# Design review: an antibody Fv against a putative acyl carrier protein

The starting design was an antibody Fv that sat across acidic loops and short helices of a putative acyl carrier protein from Actinomycetes.

Target: MSSEFSIDDLKRILAEGAGGENELTGDIEDVAFEDLGYDSLALLETGSRIGREYGVEFEDTAFVDVDTPRDLVDVVNAHLPAHAARG

Starting design: VH: QVQLVQSGAEVKKPGSSVKVSCKASGGTFSKYQISWVRQAPGQGLEYLGYIATILGRTNYNEKFKGRVTITADKSTSTAYMELSSLRSEDTAVYYCARINRGSGSSGKTFDVWGQGTMVTVSS VL: DVVMTQSPLSLPVTLGQPASISCRSSQSFLSILLLYFLNWFQQRPGQSPRRLIYKLSTRDSGVPDRFSGSGSGTDFTLKISRVEAEDVGVYYCMQNLQLQRTFGQGTKLEIK

Predicted complex (target, then binder):
Amino acid sequence: MSSEFSIDDLKRILAEGAGGENELTGDIEDVAFEDLGYDSLALLETGSRIGREYGVEFEDTAFVDVDTPRDLVDVVNAHLPAHAARG
Amino acid sequence: QVQLVQSGAEVKKPGSSVKVSCKASGGTFSKYQISWVRQAPGQGLEYLGYIATILGRTNYNEKFKGRVTITADKSTSTAYMELSSLRSEDTAVYYCARINRGSGSSGKTFDVWGQGTMVTVSS
Amino acid sequence: DVVMTQSPLSLPVTLGQPASISCRSSQSFLSILLLYFLNWFQQRPGQSPRRLIYKLSTRDSGVPDRFSGSGSGTDFTLKISRVEAEDVGVYYCMQNLQLQRTFGQGTKLEIK
């Protein structure tokens, strides 16, 4: 099973956006966003940027239950066009 | 089952510093986020900042302009808040509180509170 | 930053009667998100604050069902359907949308 959106894509977008000075090196997939220095407002902004880049419209509330980068990657991939149909 | 026990009351002079401890029991301390909130006599609650114990990352209320320092010692499961250059306006009860682990971002609120530490700043 | 404004600041209530506490957000463009990041805390006399409600309307463990939270737009409400003697204390709303959490001023509930 492959994903069009990866943890490295997320790291790039976070580094370019609000709070881009936070260190995102290492295995951060299961570290809570607040422990990385990102609040829910920053996640809303990140979601807006992802939506523009990937052509996907997220409701403002799509990320309210996201806790970790892994959670966010999963939410984004669930909203992308079905990739399983390609395989 | 998680408890936060704080150090005892302090009386301090203006211009000095105070360091309040918050010892956690229960749970996995290395995954906690410990926040500090104060309450001046007869006043409301005021957020000071937090430490994310897993990475040591801190965030502080801008109002305190570098006067507050929050640290943690994983080996003793203890967080500390130090407030420097004390003024009479800093007289308050200082609380530590845990932000709950494993909740989504919307559930990241103060679910366990310490008993409070009275800090009195007087000449 | 988001300013949370409570009213009333003092609320005398007859035992057994309902009580209602209001909280208003300063940021209208965040109103839909605040439905998920609005919290209520109770502080009984001489005690630490206790989380009462989070995520607008989710009661914390051990909180009686006479407490309920709701909101629309920038206006949020904590209701107590029948006030009991143990409900005396100060109630605070709080937003956790931002890292820098902000509290309302508090509403002191007393039995008259």

Binder residues carry H: (heavy) or L: (light), target residues have no prefix, and numbering is sequential along each chain. All structures and binding changes here were predicted by computation, not observed.

The heavy chain's first two loops gathered around E34 and D35, while its third followed F63 through D67. The light chain laid hydrophobic side chains over L41, L44 and V64. Salt bridges joined L:R101 to E34, L:K55 to D65 and H:K108 to D67. Each step modified the parent, the best design up to that point.

## 1. H:G102->Q, L:L33->W, L:L99->K

When H:G102->Q, L:L33->W and L:L99->K were applied, predicted binding fell sharply, and the parent stayed. No reliable pose emerged. L:L33 had rested on L44, and L:L99 on E34, G37 and D39, so added bulk or charge may have disturbed those fits.

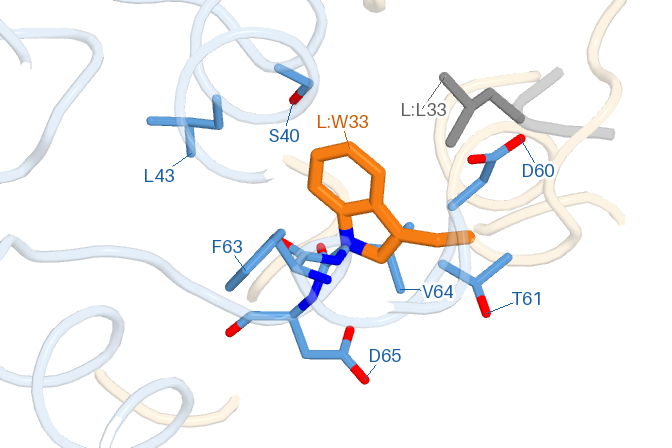
L:L33->W overlaid on the parent's pose near L43, F63 and V64, with the old side chain gray, the new orange and target residues blue. These views use one predicted model apiece and draw its polar contacts as dashes; some don't hold up in repeat predictions, and the text doesn't count them.

## 2. H:Y50->E, L:I32->H

For the H:Y50->E, L:I32->H variant, predicted affinity declined, and neither substitution was kept. The tyrosine's hydrogen bond to the E34 backbone gave way to a negative charge beside that acid, making repulsion the likely cost. L:H32 touched D60 as isoleucine had.

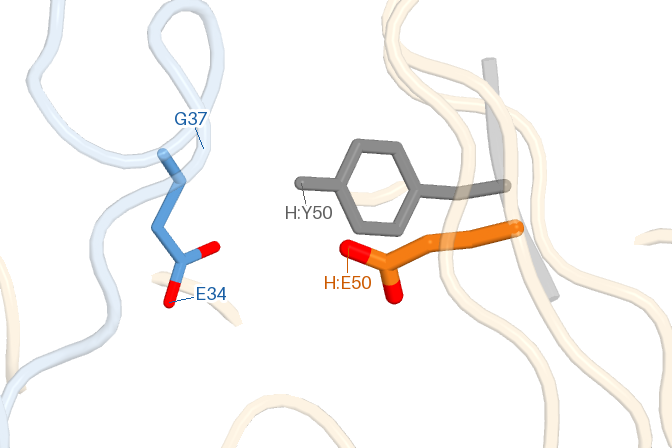
H:Y50->E beside target E34 and G37.

## 3. H:I99->Y, L:L33->I

Compared with the parent, the binder carrying H:I99->Y and L:L33->I showed essentially unchanged predicted affinity and was not adopted. H:Y99 gained a hydrogen bond to E34, and L:I33 traded L44 for F63 and V64. Contacts lost elsewhere with T61 and V64 may have offset this.

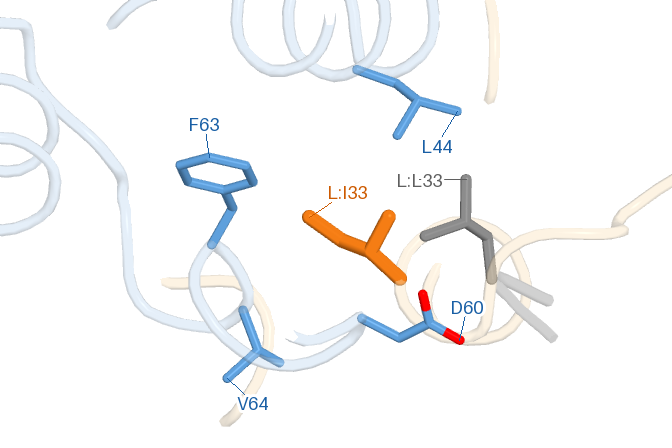
L:L33->I among target L44, F63 and V64.

## 4. H:R101->Y, H:G107->P

With H:R101->Y and H:G107->P applied, modelled binding went up, and this became the parent. The arginine had held no stable contact, whereas tyrosine lay against A32 and D67 and hydrogen-bonded to E34. The H:I54, H:L55 and H:R57 backbones also gained bonds to D35. Proline had no lasting target contact but may have stiffened the loop, so the credit could not be divided.

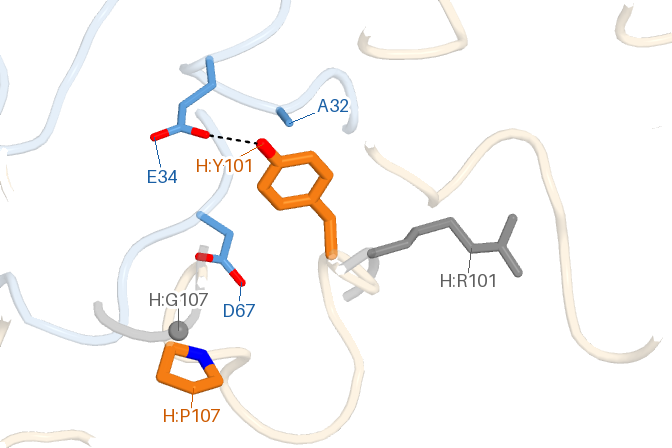
H:R101->Y and H:G107->P with target A32, E34 and D67.

## 5. H:A52->K, L:F37->L

For the H:A52->K, L:F37->L variant, computed affinity dropped steeply, and it was discarded. It could not be placed with confidence. H:A52 had sat directly against D35, perhaps leaving no room for lysine despite its complementary charge. The packing of L:F37 on S40 may also have suffered.

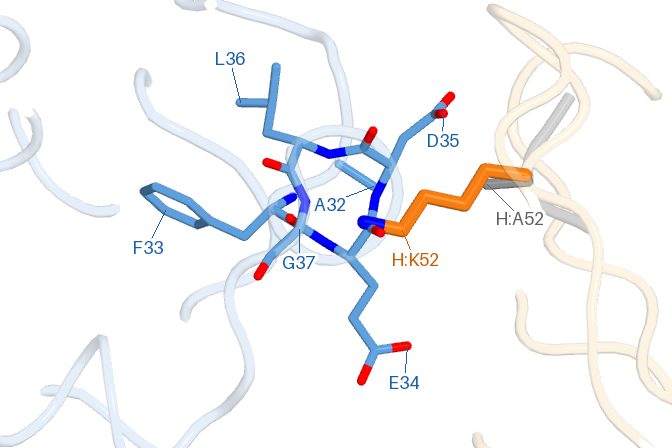
H:A52->K overlaid on the parent's pose near target E34, D35 and L36.

## 6. H:I54->V, L:Y36->N

Against the parent, H:I54->V with L:Y36->N showed a large loss of predicted affinity and was dropped. H:V54 touched D35 but lacked isoleucine's contact with V31, and the loop's backbone bonds to D35 disappeared. L:N36 only grazed V64, where tyrosine had covered T61 and V64. Both sites plausibly needed more nonpolar reach.

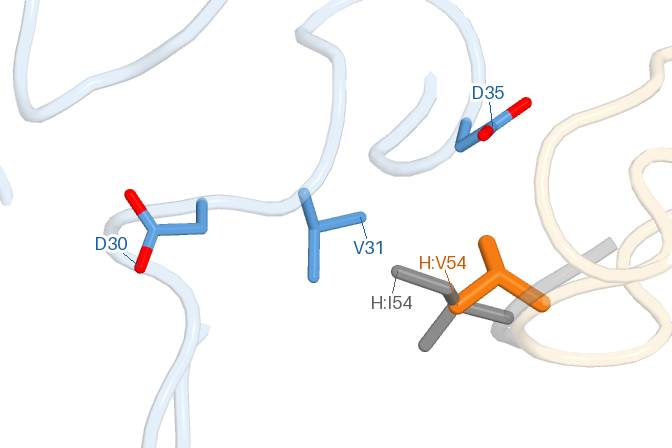
H:I54->V near target D30, V31 and D35.

## 7. H:Y101->R, L:R101->K

When H:Y101->R and L:R101->K were introduced, predicted binding went down, so the parent remained. H:R101 formed salt bridges with E34 and D35, and L:K101 kept the bridge to E34. However, the tyrosine's contact with D67 vanished, as did backbone bonds from H:I54 and H:L55 to D35. Extra charge pairing apparently did not compensate.

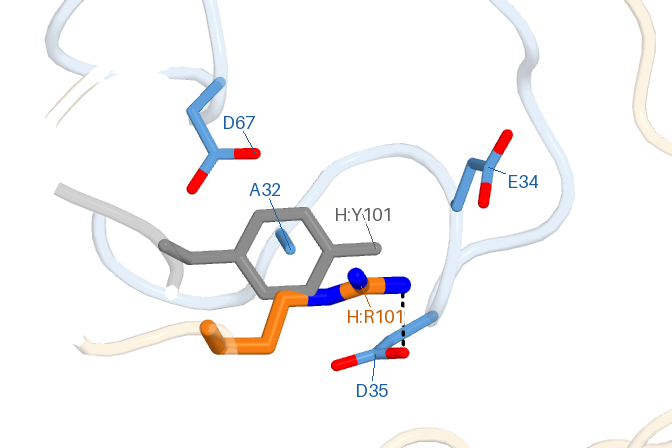
H:Y101->R with target A32, E34, D35 and D67.

## 8. H:R57->K, H:G102->Y

For the H:R57->K, H:G102->Y variant, predicted affinity improved, and both substitutions were carried forward. Where glycine had offered no steady contact, H:Y102 covered V31 and A32 and hydrogen-bonded to D35 and the A32 backbone. H:K57 kept the bond to N22 but lost contact with D35 and L36. The tyrosine seemed the likelier contributor, though it was not tested alone.

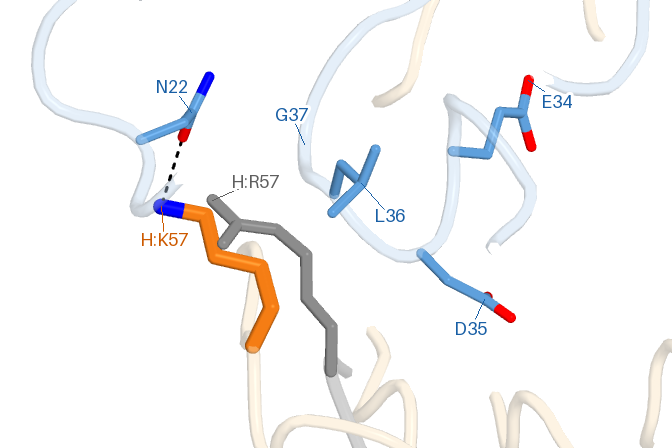
H:R57->K near target N22, D35 and G37.

## 9. H:I54->Y, H:Y101->R

Relative to the new parent, the binder carrying H:I54->Y and H:Y101->R lost much of its modelled affinity and was set aside. H:Y54 retained V31 but left D35. H:R101 paired with D35 instead of bonding to E34, while H:Y102 lost its hold on V31 and the A32 backbone. The two tyrosines may have supported each other.

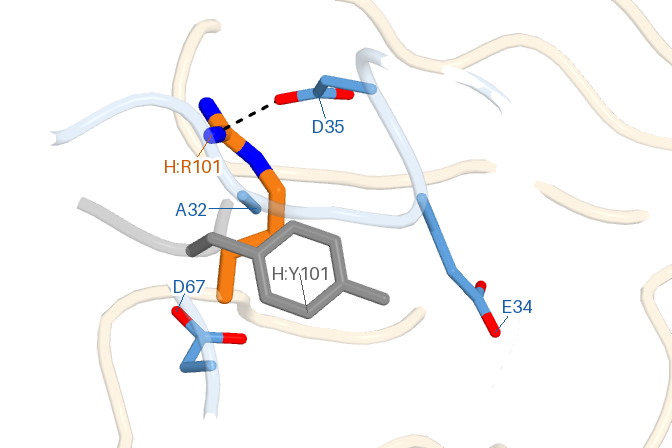
H:Y101->R beside target A32, E34 and D35.

## 10. H:Y102->N, L:I32->L, L:Q98->H

Once H:Y102->N, L:I32->L and L:Q98->H were applied, computed binding fell far below that of the parent, which was retained. Asparagine kept none of the tyrosine's contacts with V31, A32 and D35, the most probable cause. L:L32 reached D60, and L:H98 stayed on L41.

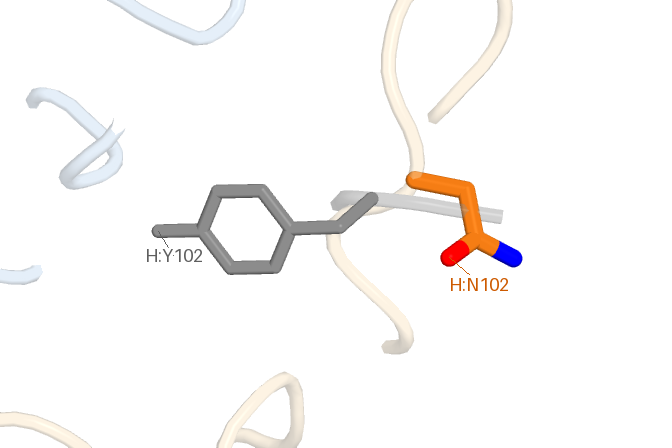
H:Y102->N with the parent overlaid on the new pose and no target residue near enough to draw.

## 11. L:L33->V, L:K55->G

For the L:L33->V, L:K55->G variant, expected affinity declined, and the parent stood. L:V33 met F63 and V64 in place of T61, while glycine removed the salt bridge to D65. L:Y36 also left T61 and L:F37 left V64, so the cost could have come from packing, charge or both.

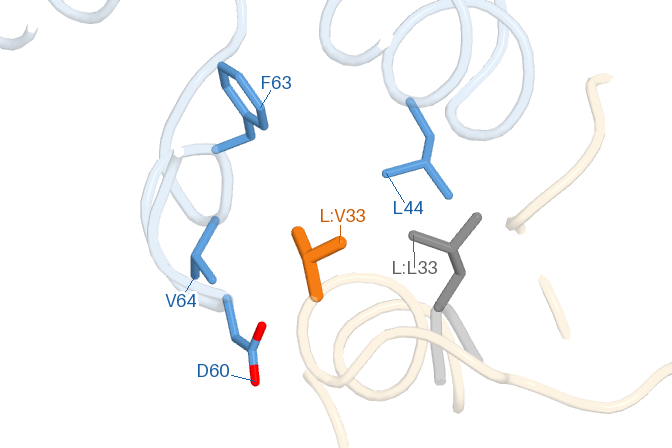
L:L33->V near target L44, F63 and V64, with the parent overlaid on the new pose.

## 12. H:K57->T, L:L99->H

Compared with the parent, H:K57->T with L:L99->H showed lower predicted affinity and was not kept. Threonine bonded to the D35 backbone instead of N22. Histidine stayed on G37 and D39 but exchanged E34 for Y38, and H:Y101 lost its bond to E34. Loosening N22 and E34 may have outweighed the new contacts.

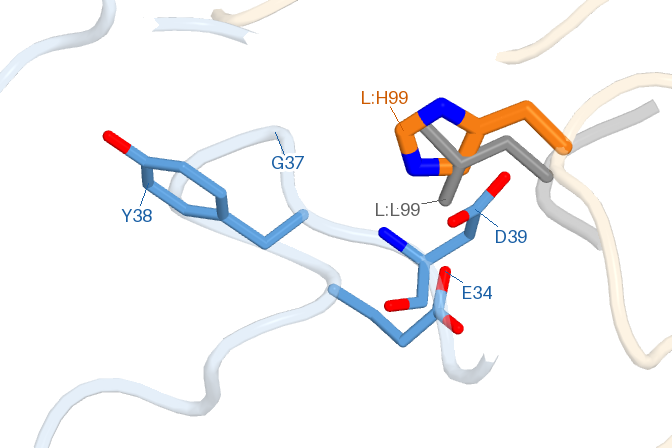
L:L99->H among target E34, G37, Y38 and D39.

## 13. H:K108->H, L:L33->I, L:K55->R

When H:K108->H, L:L33->I and L:K55->R were applied, predicted binding went down markedly, and none was adopted. Histidine lost the lysine's salt bridge to D67 and its bonds to the V64 and V66 backbones, probably the main damage. L:R55 preserved the D65 bridge, and L:I33 moved from T61 to L44.

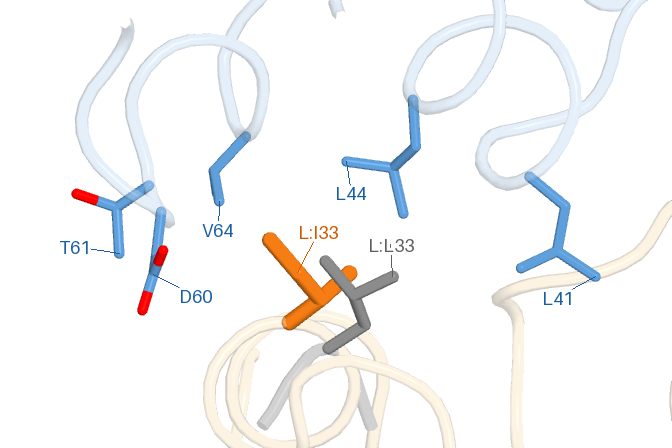
L:L33->I near target L44, T61 and V64.

## 14. H:Y101->F, H:Y102->W, L:R101->K

For the H:Y101->F, H:Y102->W, L:R101->K variant, modelled affinity declined severely, leaving the parent in place. Without a dependable pose, the cause stayed uncertain. Both rings lacked the tyrosine hydroxyls suited to bonding with E34 and D35, and the salt-bridge partner of E34 had changed too.

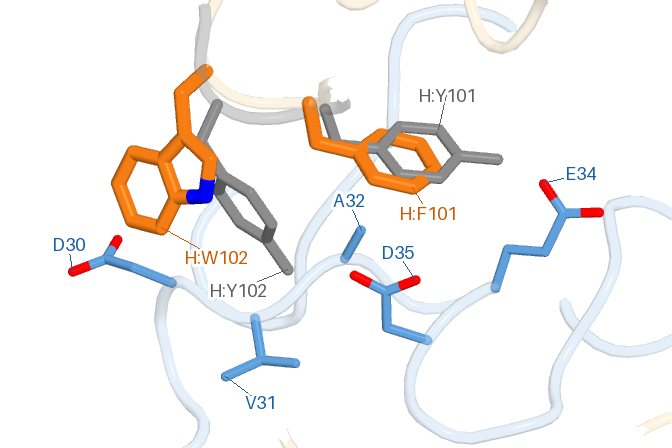
H:Y101->F and H:Y102->W with target V31, A32, E34 and D35.

## 15. H:I54->Y, H:K108->H

Against the parent, the binder carrying H:I54->Y and H:K108->H showed a loss of predicted affinity and was dropped. Histidine hydrogen-bonded to D67 but, being shorter and mostly neutral, was probably a poor replacement for lysine's salt bridge and backbone bonds. H:Y54 again left D35, and L:L97 and L:Q98 came off L41.

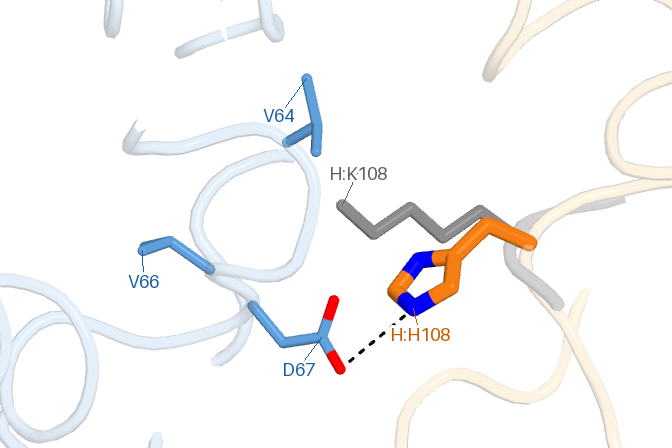
H:K108->H beside target V64, V66 and D67.

## 16. H:K57->N, L:L33->Y, L:L99->I

With H:K57->N, L:L33->Y and L:L99->I applied, computed binding went down, and the parent stayed. L:Y33 left T61 to spread over S40, L44, F63 and V64, but L:Y36 and L:F37 lost packing. H:N57 gave up N22, and L:I99 lacked the backbone bond to D39. The ring's broader coverage apparently did not repay these losses.

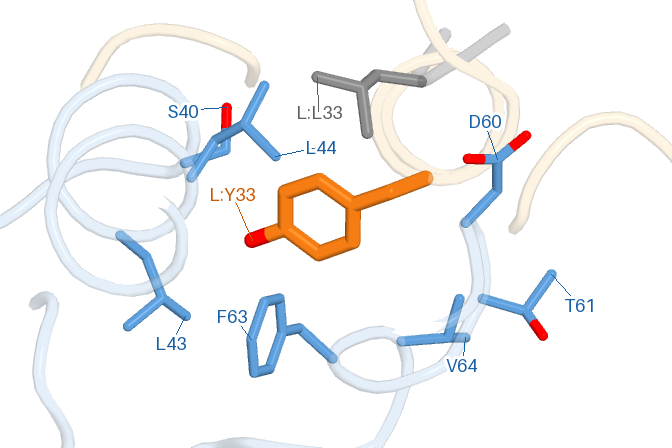
L:L33->Y among target S40, L44, F63 and V64.

## 17. L:Y36->L, L:F37->M, L:N96->E

For the L:Y36->L, L:F37->M, L:N96->E variant, predicted affinity improved, and it became the parent. L:L36 kept V64, L:M37 kept S40, and L:E96 only brushed the target. L:I32 gained D60 and V64, suggesting that slimmer nonpolar side chains let the loop settle, though no substitution was isolated. The gain came despite losing the L:K55 bridge to D65 and the H:K108 bonds to the target backbone.

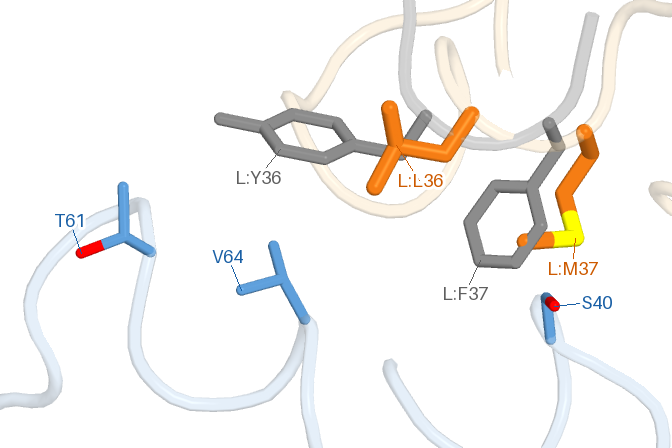
L:Y36->L and L:F37->M with target S40, T61 and V64.

## 18. H:K57->R, L:S31->E

Compared with that parent, H:K57->R with L:S31->E showed a large loss of predicted affinity and was discarded. No trustworthy pose was found. Arginine had bonded to N22 in earlier designs, as lysine did, so suspicion fell on L:E31, which replaced a serine lying close to L44 and the acidic D60.

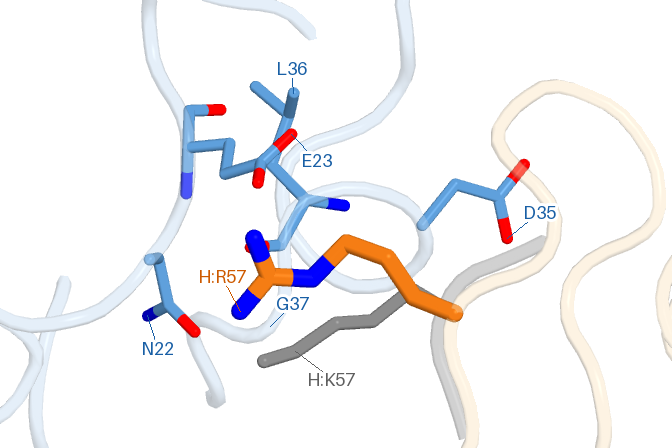
H:K57->R overlaid on the parent's pose near target N22, E23 and D35.

## The final design and what the target wants

The best design came from step 17 and was predicted to bind far better than the start. It carried H:R57->K, H:R101->Y, H:G102->Y, H:G107->P, L:Y36->L, L:F37->M and L:N96->E.

Final design: VH: QVQLVQSGAEVKKPGSSVKVSCKASGGTFSKYQISWVRQAPGQGLEYLGYIATILGKTNYNEKFKGRVTITADKSTSTAYMELSSLRSEDTAVYYCARINYYSGSSPKTFDVWGQGTMVTVSS VL: DVVMTQSPLSLPVTLGQPASISCRSSQSFLSILLLLMLNWFQQRPGQSPRRLIYKLSTRDSGVPDRFSGSGSGTDFTLKISRVEAEDVGVYYCMQELQLQRTFGQGTKLEIK

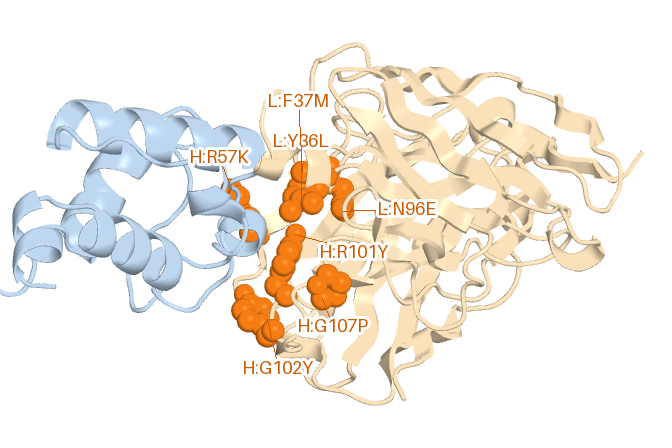
The final complex, with the target pale blue, the binder pale orange and side chains changed from the start as orange spheres.

Around V31, A32, E34 and D35, the predictions favored tyrosines H:Y101 and H:Y102, which combined packing with hydrogen bonding, supported by H:Q33, H:Y50, a small H:A52 and a nonpolar H:I54. They favored long basic side chains at particular sites: L:R101 for E34, H:K108 for D67 and H:K57 for N22. Over L41, L44, F63 and V64, they preferred an aliphatic surface of L:I32, L:L33, L:L34, L:L36 and L:L97, with L:M37 on S40 and L:L99 by G37 and D39.

Because substitutions always came in groups, these preferences remained inferences. The predictions argued against acids in place of H:Y50 or L:S31, bulk in place of H:A52 or H:I54, a small polar residue in place of L:L36, and shorter replacements for H:K57 or H:K108. Although the target was acidic, they also disfavored trading the well-seated H:Y101 for more positive charge.